Target, L-fuculose phosphate aldolase from Pseudomonadota: MSVHDETRLREQIATLGQSLFDRGLTMGSSGNISVRTEDGGWLMTPTNACLGRLDPARISRLDRNGHWQDGDKPTKEHFLHMAMYAERPRSEAIVHLHSTHSVAVSCLPGIDPYDCIPHSPPTT

Starting binder, a 113-residue nanobody: DVQLVESGGGLVQPGGSLRLSCAASESISNIKYLAWYRQGPGEQRELVAVILRSGGEFYADSVKGRFTISRDNAKNMVYLLMSNLRPEDTAVYYCNRLDAGPWGQGTQVTVSS

A model of the two together, with the target as the first chain:
């Protein structure tokens, strides 16, 4: 995986997190995002991170075996993301949101800050 | 929407066991992700276990090896078998689907000597 590609993905995760936060779809340290990398690993939001204040450099990097390699400690819900990628091997990104009233998960074919709005579960 | 009603909570001593049940108002056979969450006093709700439609089971580090999630599609039930319970497991436990759904009332588990 090139340094350029990883940096781009880190910035896209931060931008998506900010967008979700600004829309009121997440608050505090709830919610988490992961993106599959070309080398078969993942970038993932850290434990206790506010999605509206993500630091791209501190986003967690996990290797293809799910082992934490880089950045801050991954979200406590990393096992949820691993479960979803195991069931949906073609998913490129996962957004997990929850509030005091409901739960939502989106499994995406890629990450696009302008097209990553939570919606009804897909049938893929 | 599928309604999910939790039951089976209670008071139990440390080291004890308890089985929680979650009854669904409709068939759960096609629900991709079913889960148990818990919320302790003054704490944020946290995910503890997930079971997939395929039967795959995933657990938070804090409960791995002690809790077992299961689903019975014929009975429209989800279960959480909790063993070797600790005081920090004290919480209201909620059953939910991961991909959408409102929270139920939950069931209280209290682990106290």
């Amino acid at each position: 995986m090139s340094v350029h590609d990883e940096t781009r993905l880190r910035e896209q995760i931060a931008t998506l997190g900010q967008s979700l936060f600004d829309r009121g779809l997440t608050m505090g340290s709830s919610g988490n995002i992961s993106v599959r990398t070309e080398d078969g690993g993942w970038l993932m939001t850290p434990t206790n991170a506010c999605l509206g204040r993500l630091d791209p450099a501190r986003i967690s990097r996990l290797d293809r075996n799910g082992h934490w390699q880089d950045g801050d400690k991954p979200t406590k819900e990393h096992f949820l993301h691993m479960a979803m990628y195991a069931e949906r091997p073609r998913s490129e990104a996962i957004v997990h949101l929850h509030s005091t009233h409901s739960v939502a998960v989106s499994c995406l074919p890629g990450i696009d800050p302008y097209d990553c709005i939570p919606h009804s579960p897909p049938t893929t | 929407d599928v309604q999910l009603v939790e039951s089976g909570g209670g008071l139990v001593q440390p080291g004890g066991s308890l089985r929680l049940s979650c009854a669904a108002s409709e068939s759960i056979s096609n629900i991709k992700y079913l889960a148990w969450y818990r919320q302790g006093p003054g704490e944020q709700r946290e995910l503890v276990a997930v079971i997939l439609r395929s039967g795959g089971e995933f657990y938070a580090d804090s409960v791995k090896g002690r809790f077992t999630i299961s689903r019975d599609n014929a009975k429209n039930m989800v279960y959480l078998l909790m063993s070797n319970l600790r005081p920090e497991d004290t919480a209201v436990y909620y059953c939910n689907r991961l991909d959408a759904g409102p929270w139920g009332q939950g069931t209280q588990v209290t682990v106290s000597s």

Residues are numbered sequentially along each chain, not by an antibody scheme. All structures and changes in binding described here came from a computational model assessing predicted interfaces, and none was measured.

The site centred on a target helix running from H78 to E87. At the start, binder L47 and A60 lay against target F79, with L47 also reaching E77 and L80. Binder F58 met target A83, L52 met E87, Y33 met M84, and L98 covered L80 and M84. Binder G101 and W103 made hydrogen bonds to the backbone of the target's S99–V103 stretch, while binder K32 sat near the like charge of target R88. Each variant was made from, and compared with, the best design so far, called the incumbent.

## Variant 1

L52→Y/Y59→H was expected to reduce affinity. In CDR2, L52 had rested on target E87 and Y59 had only grazed target F79. The variant could not be placed reliably, so its contacts were unknown. Tyrosine may have been too bulky beside the helix, but the two changes were not separated.

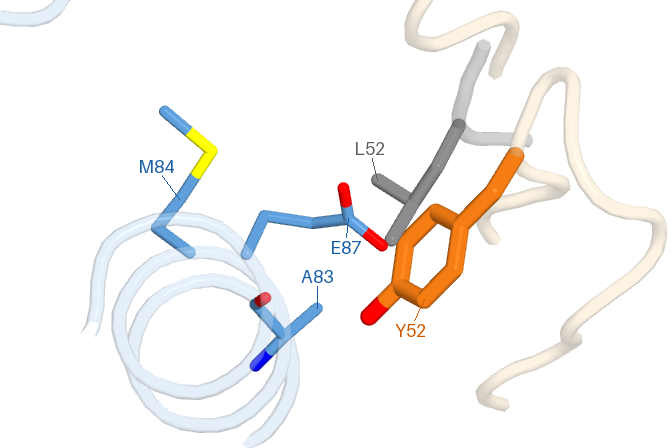
L52→Y near target A83, M84 and E87, with the old side chain in gray, the new one in orange and target residues in blue. In every panel, a dashed line is a polar contact in that particular model; some don't hold up in repeat predictions, and the text doesn't count them.

## Variant 2

With L98→E/P102→A, predicted affinity stayed about the same, and neither change was kept. CDR3 position 98 gave up its packing on target L80 and M84 for a backbone hydrogen bond with target V105, while position 102 remained peripheral. Binder Y37, L47 and V50 gained contacts with target H98, E77 and L80, respectively, which may have offset the lost packing.

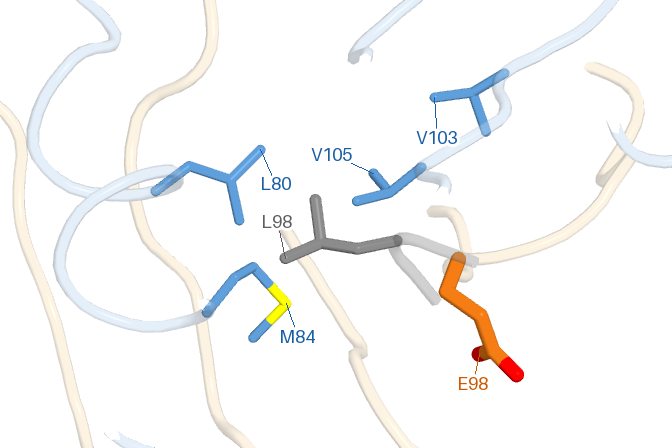
L98→E with target L80, M84, V103 and V105.

## Variant 3

S54→R/Y59→K/R97→L was also expected to leave affinity essentially unchanged. In CDR2, R54 formed a salt bridge with target E87, which serine had scarcely reached. K59 skimmed target F79 as tyrosine had, and position 97 lost a faint contact with target V103. Exposed salt bridges compete with water, which could explain the lack of a net gain. The starting design remained the incumbent.

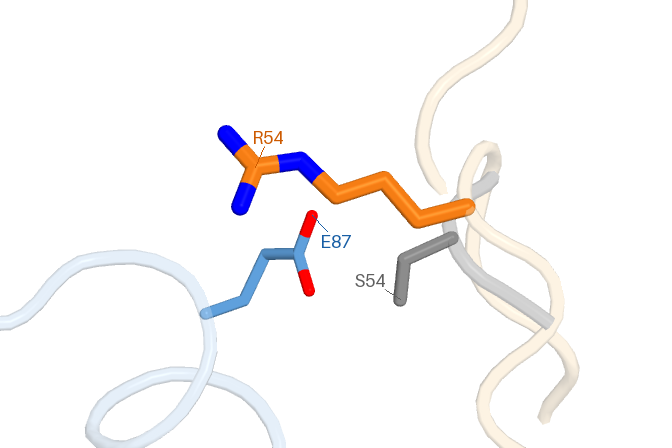
S54→R beside target E87.

## Variant 4

L98→I was expected to enhance affinity greatly, and it became the incumbent. Isoleucine covered the same hydrophobic target residues as leucine, L80 and M84, but contacts changed around it. Binder V50 and F58 gained packing on target F79, and F58 also reached M82. Binder G101 and W103 lost their hydrogen bonds, and L47 left target E77. Isoleucine branches closer to the backbone, and that shape may have seated the binder better on the helix's nonpolar face.

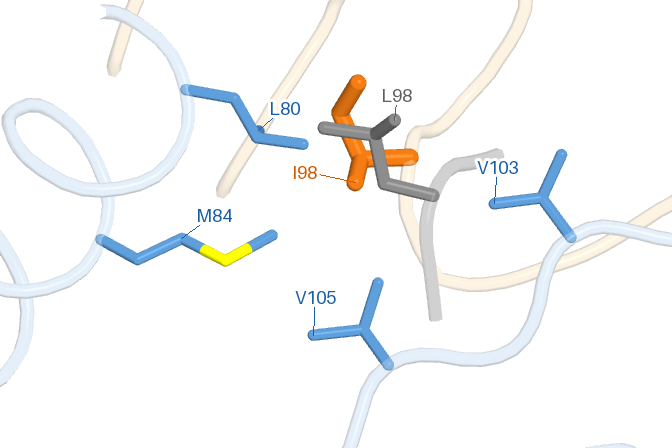
L98→I with target L80, M84, V103 and V105.

## Variant 5

A large drop in affinity was predicted for Y33→H/S54→R. In CDR1, H33 retained tyrosine's contacts with target M84 and E87, but R54 found no steady partner this time. The binder shifted, gaining hydrogen bonds from Y37 to target H96 and from Q44 to target S29. Meanwhile, binder V50, L52 and F58 lost their packing on target F79, A83 and M82, respectively. The polar gains apparently could not replace that hold on the helix.

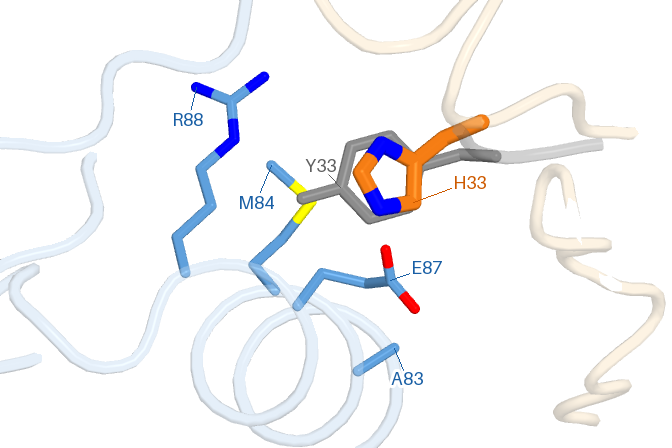
Y33→H with target A83, M84, E87 and R88.

## Variant 6

D99→E was expected to reduce affinity. The CDR3 aspartate had no steady contact, whereas the longer glutamate made a salt bridge with target R88 and a backbone hydrogen bond with V105. Binder Y33 and L47 gained hydrogen bonds too. However, the pose moved, taking binder L52 off target A83 and F58 off M82. Here a single change suggested that new polar bonds were a poor trade for helix packing.

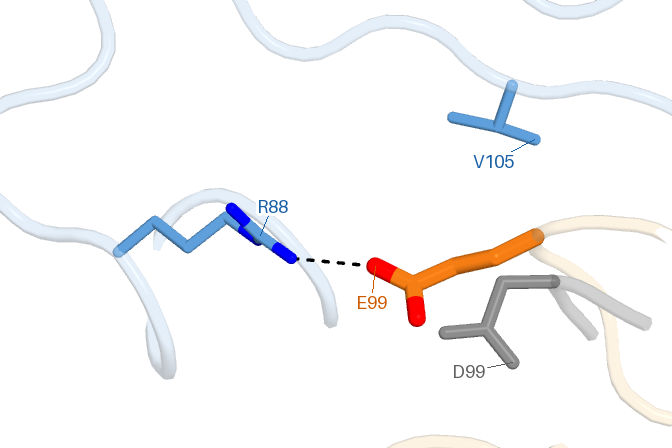
D99→E with target R88 and V105.

## Variant 7

Y33→L/F58→Y/G101→E was expected to enhance affinity, and all three changes were carried forward. The smaller L33 kept contact with target E87 but not M84. Y58 preserved the aromatic packing on target F79, M82 and A83, and E101, like the glycine before it, had no steady partner. The pose shifted and binder K32 moved away from target R88. Relief of that repulsion may have helped, though no one change could be credited.

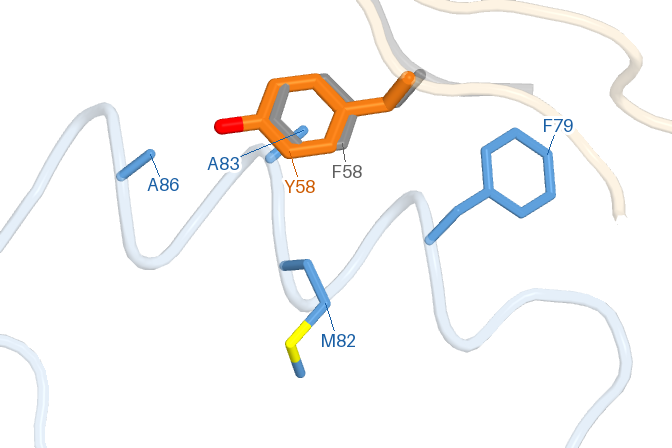
F58→Y with target F79, M82, A83 and A86.

## Variant 8

For V50→L, the model predicted reduced affinity. Valine in CDR2 had rested on target F79, and leucine extended to L80 and A83 as well. Binder K32 also returned to the vicinity of target R88. The larger side chain may have crowded an already filled space, so that touching more residues did not mean fitting better.

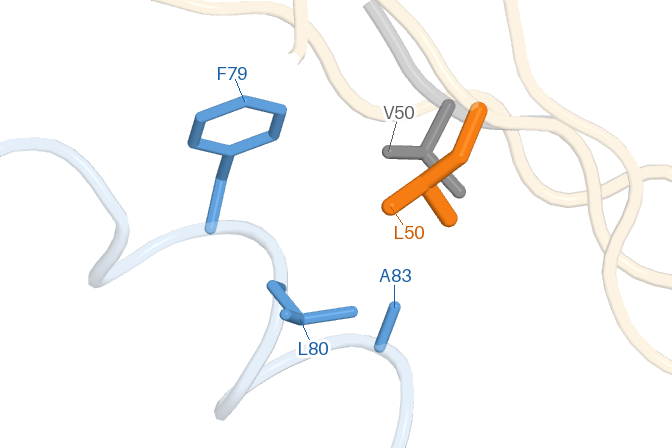
V50→L with target F79, L80 and A83.

## Variant 9

K32→M/L33→R/A100→S was expected to lower affinity. M32 lost most of lysine's contact with target E87, while R33 kept leucine's packing there and added a salt bridge. Position 100 stayed without a steady partner. The cost of drawing arginine out of water beside a largely nonpolar patch may have outweighed the pairing, although the other changes could have contributed.

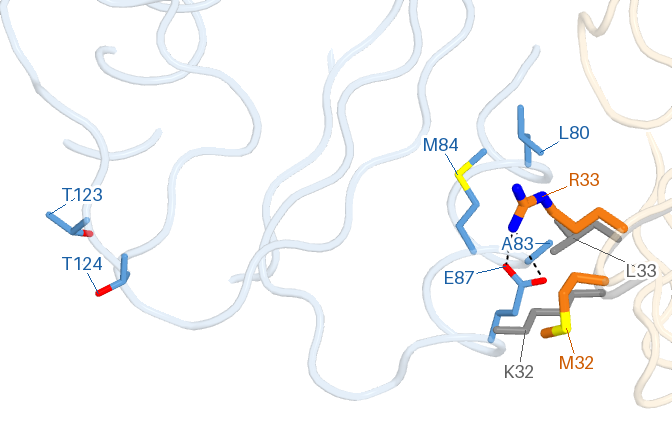
L33→R and K32→M with target L80, A83, M84, E87, T123 and T124.

## Variant 10

Affinity was expected to fall sharply with Y59→H/E101→I. H59 grazed target F79 just as tyrosine had, and I101 brushed target S102 and V103, where glutamate had made no steady contact. The binder shifted and its K32 approached target R88. These small differences in contact did not explain so large a loss.

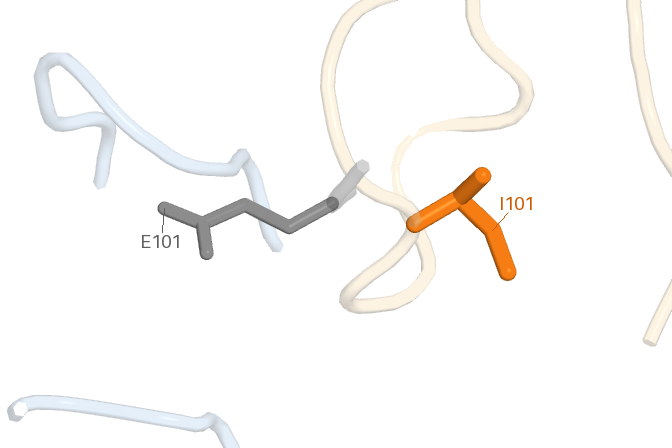
E101→I, with the old binder laid onto the new pose and no target residue close enough to draw.

## Variant 11

L52→Y/D99→Y was expected to reduce affinity greatly. In the incumbent, binder L52 lay on target A83, and D99 now hydrogen-bonded to target H96. The variant yielded no dependable binding geometry. Both variants containing Y52 had that result, hinting at too little room for the ring, though replacing D99 also put its hydrogen bond at risk.

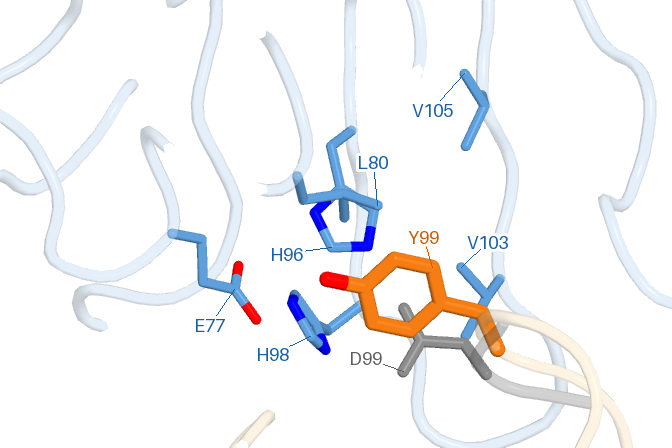
D99→Y laid onto the earlier design's pose, with target E77, L80, H96, H98, V103 and V105.

## Variant 12

The prediction for L52→F/D99→E/A100→G was a steep loss of affinity. F52 spread from target A83 onto M84 and E87, E99 lost the bond to target H96, and G100 made a backbone hydrogen bond with target V103. In the shifted pose, binder S54 and Y58 bonded to target E87, but K32 and L33 left it, and Y58 came off target M82. Both ring bulk at 52 and extra length at 99 were plausible causes.

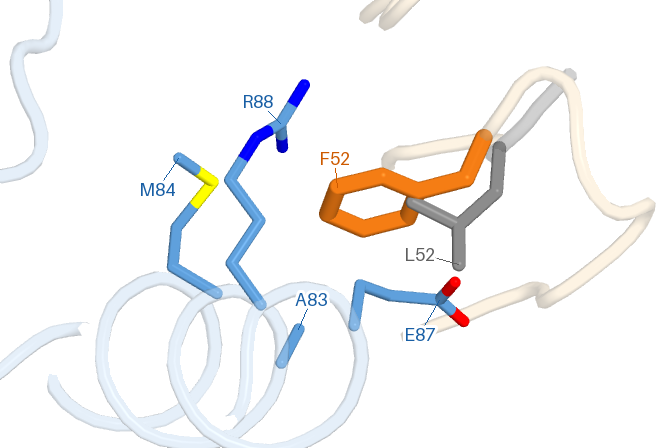
L52→F, with the old binder laid onto the new pose, near target A83, M84, E87 and R88.

## Variant 13

I98→Q was expected to weaken binding substantially. Isoleucine had packed against target L80, whereas glutamine only brushed M84, S102 and A104. As the binder moved, K32 and L33 lost target E87, and K32 neared target R88. Glutamate had been tolerated in place of leucine in variant 2, so the loss probably reflected isoleucine's particular fit more than a strict ban on polarity.

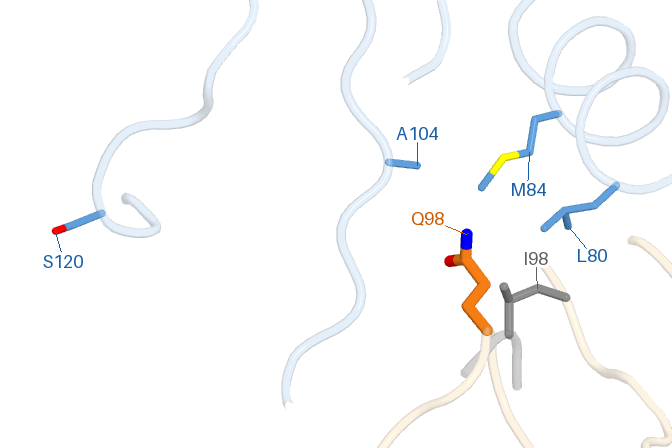
I98→Q with target L80, M84, A104 and S120.

## Variant 14

No appreciable change in affinity was expected from N30→G/L52→T/I98→L, and the incumbent stood. Position 30 stayed without a steady contact, and L98 still met target L80. T52 kept the packing on target A83 and added packing and a hydrogen bond with E87, while binder L33 moved from E87 to A83. Given isoleucine's earlier advantage, threonine may have compensated for the return to leucine.

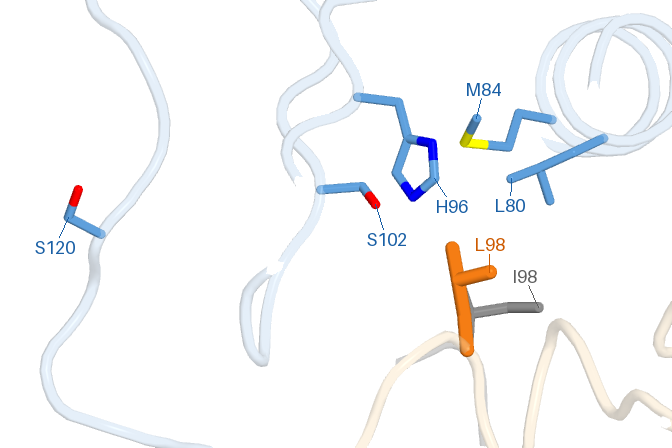
I98→L with target L80, M84, H96, S102 and S120.

## Variant 15

L33→I/R97→H was expected to reduce affinity. I33 lost leucine's packing on target E87 and barely reached M84, and H97 lost a faint contact with target T123. The pose shifted, bringing binder L52 onto target E87 but taking V50 off target F79. Binder K32 left E87 and approached R88. The branching that seemed to suit position 98 may have fitted poorly at 33.

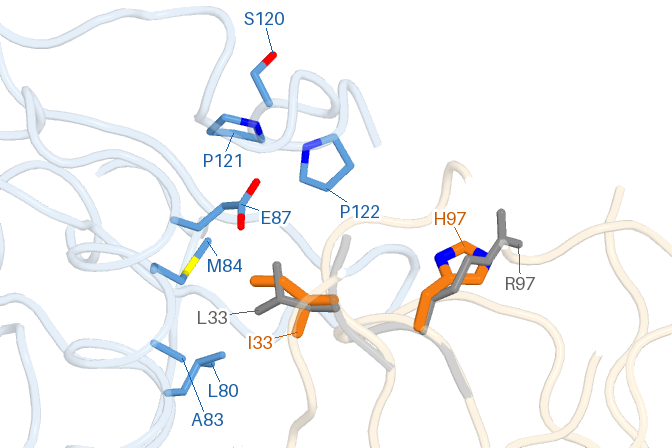
L33→I and R97→H with target L80, A83, M84, E87, S120, P121 and P122.

## Variant 16

With L52→T/Y59→F, affinity was expected to improve, and the pair entered the incumbent. T52 packed on both target A83 and E87, while F59 stayed at the margin of target F79. Binder L33 moved from E87 onto nonpolar A83 and M84, a better chemical match for leucine. The smaller threonine may have allowed this, as in variant 14, though it was never tested alone. Binder K32 left target E87 and again lay near R88, so that repulsion was tolerable.

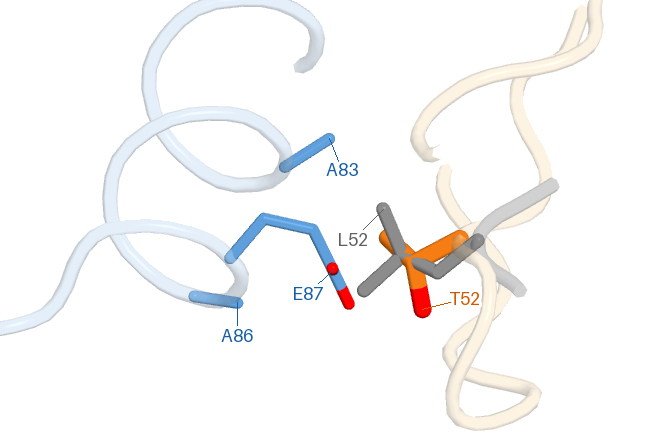
L52→T with target A83, A86 and E87.

## Variant 17

L33→P/T52→S/S54→G was expected to reduce affinity considerably. P33 touched target E87 instead of A83 and M84, S52 lost threonine's packing, and G54 lost serine's hydrogen bond to E87. Binder R53 gained a backbone hydrogen bond to E87, but K32 left target T124. Trimming these side chains together probably left too little surface against the helix.

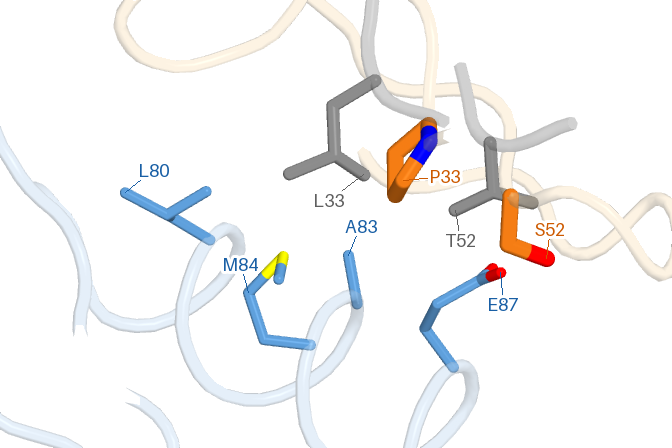
L33→P and T52→S with target L80, A83, M84 and E87.

## The resulting design

Variant 16 was the best overall, carrying Y33→L/L52→T/F58→Y/Y59→F/L98→I/G101→E. Its interface was modelled with confidence, and its predicted affinity was far above that of the start.

Final sequence: DVQLVESGGGLVQPGGSLRLSCAASESISNIKLLAWYRQGPGEQRELVAVITRSGGEYFADSVKGRFTISRDNAKNMVYLLMSNLRPEDTAVYYCNRIDAEPWGQGTQVTVSS

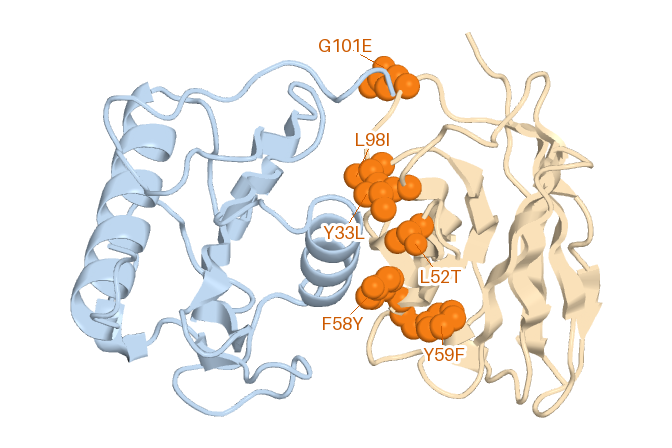
The whole final complex, with the target in pale blue, the binder in pale orange and side chains that differ from the start as orange spheres.

## What the target wanted

The predictions favored close, mostly nonpolar packing along the target helix. Binder L47, V50, Y58 and A60 gathered around target F79, with the aromatic ring at 58 also covering M82 and A83. Isoleucine at binder 98, against target L80, gave the clearest single gain, and valine was preferred to leucine at 50. With less certainty, because they came in combinations, the predictions favored leucine at 33 over target A83 and M84, and compact threonine at 52 between A83 and E87. Short polar binder side chains completed the rim, with S54 bonding to target E87, D61 to H78 and D99 to H96.

The predictions argued against glutamine at binder 98 and glutamate at 99. Aromatic rings at 52, histidine at 59 and the joint trimming of 33, 52 and 54 also fared poorly, though only in combined changes. New salt bridges to target E87 or R88 never came with a predicted gain, and extra hydrogen bonds did not make up for lost packing on F79, M82 and A83.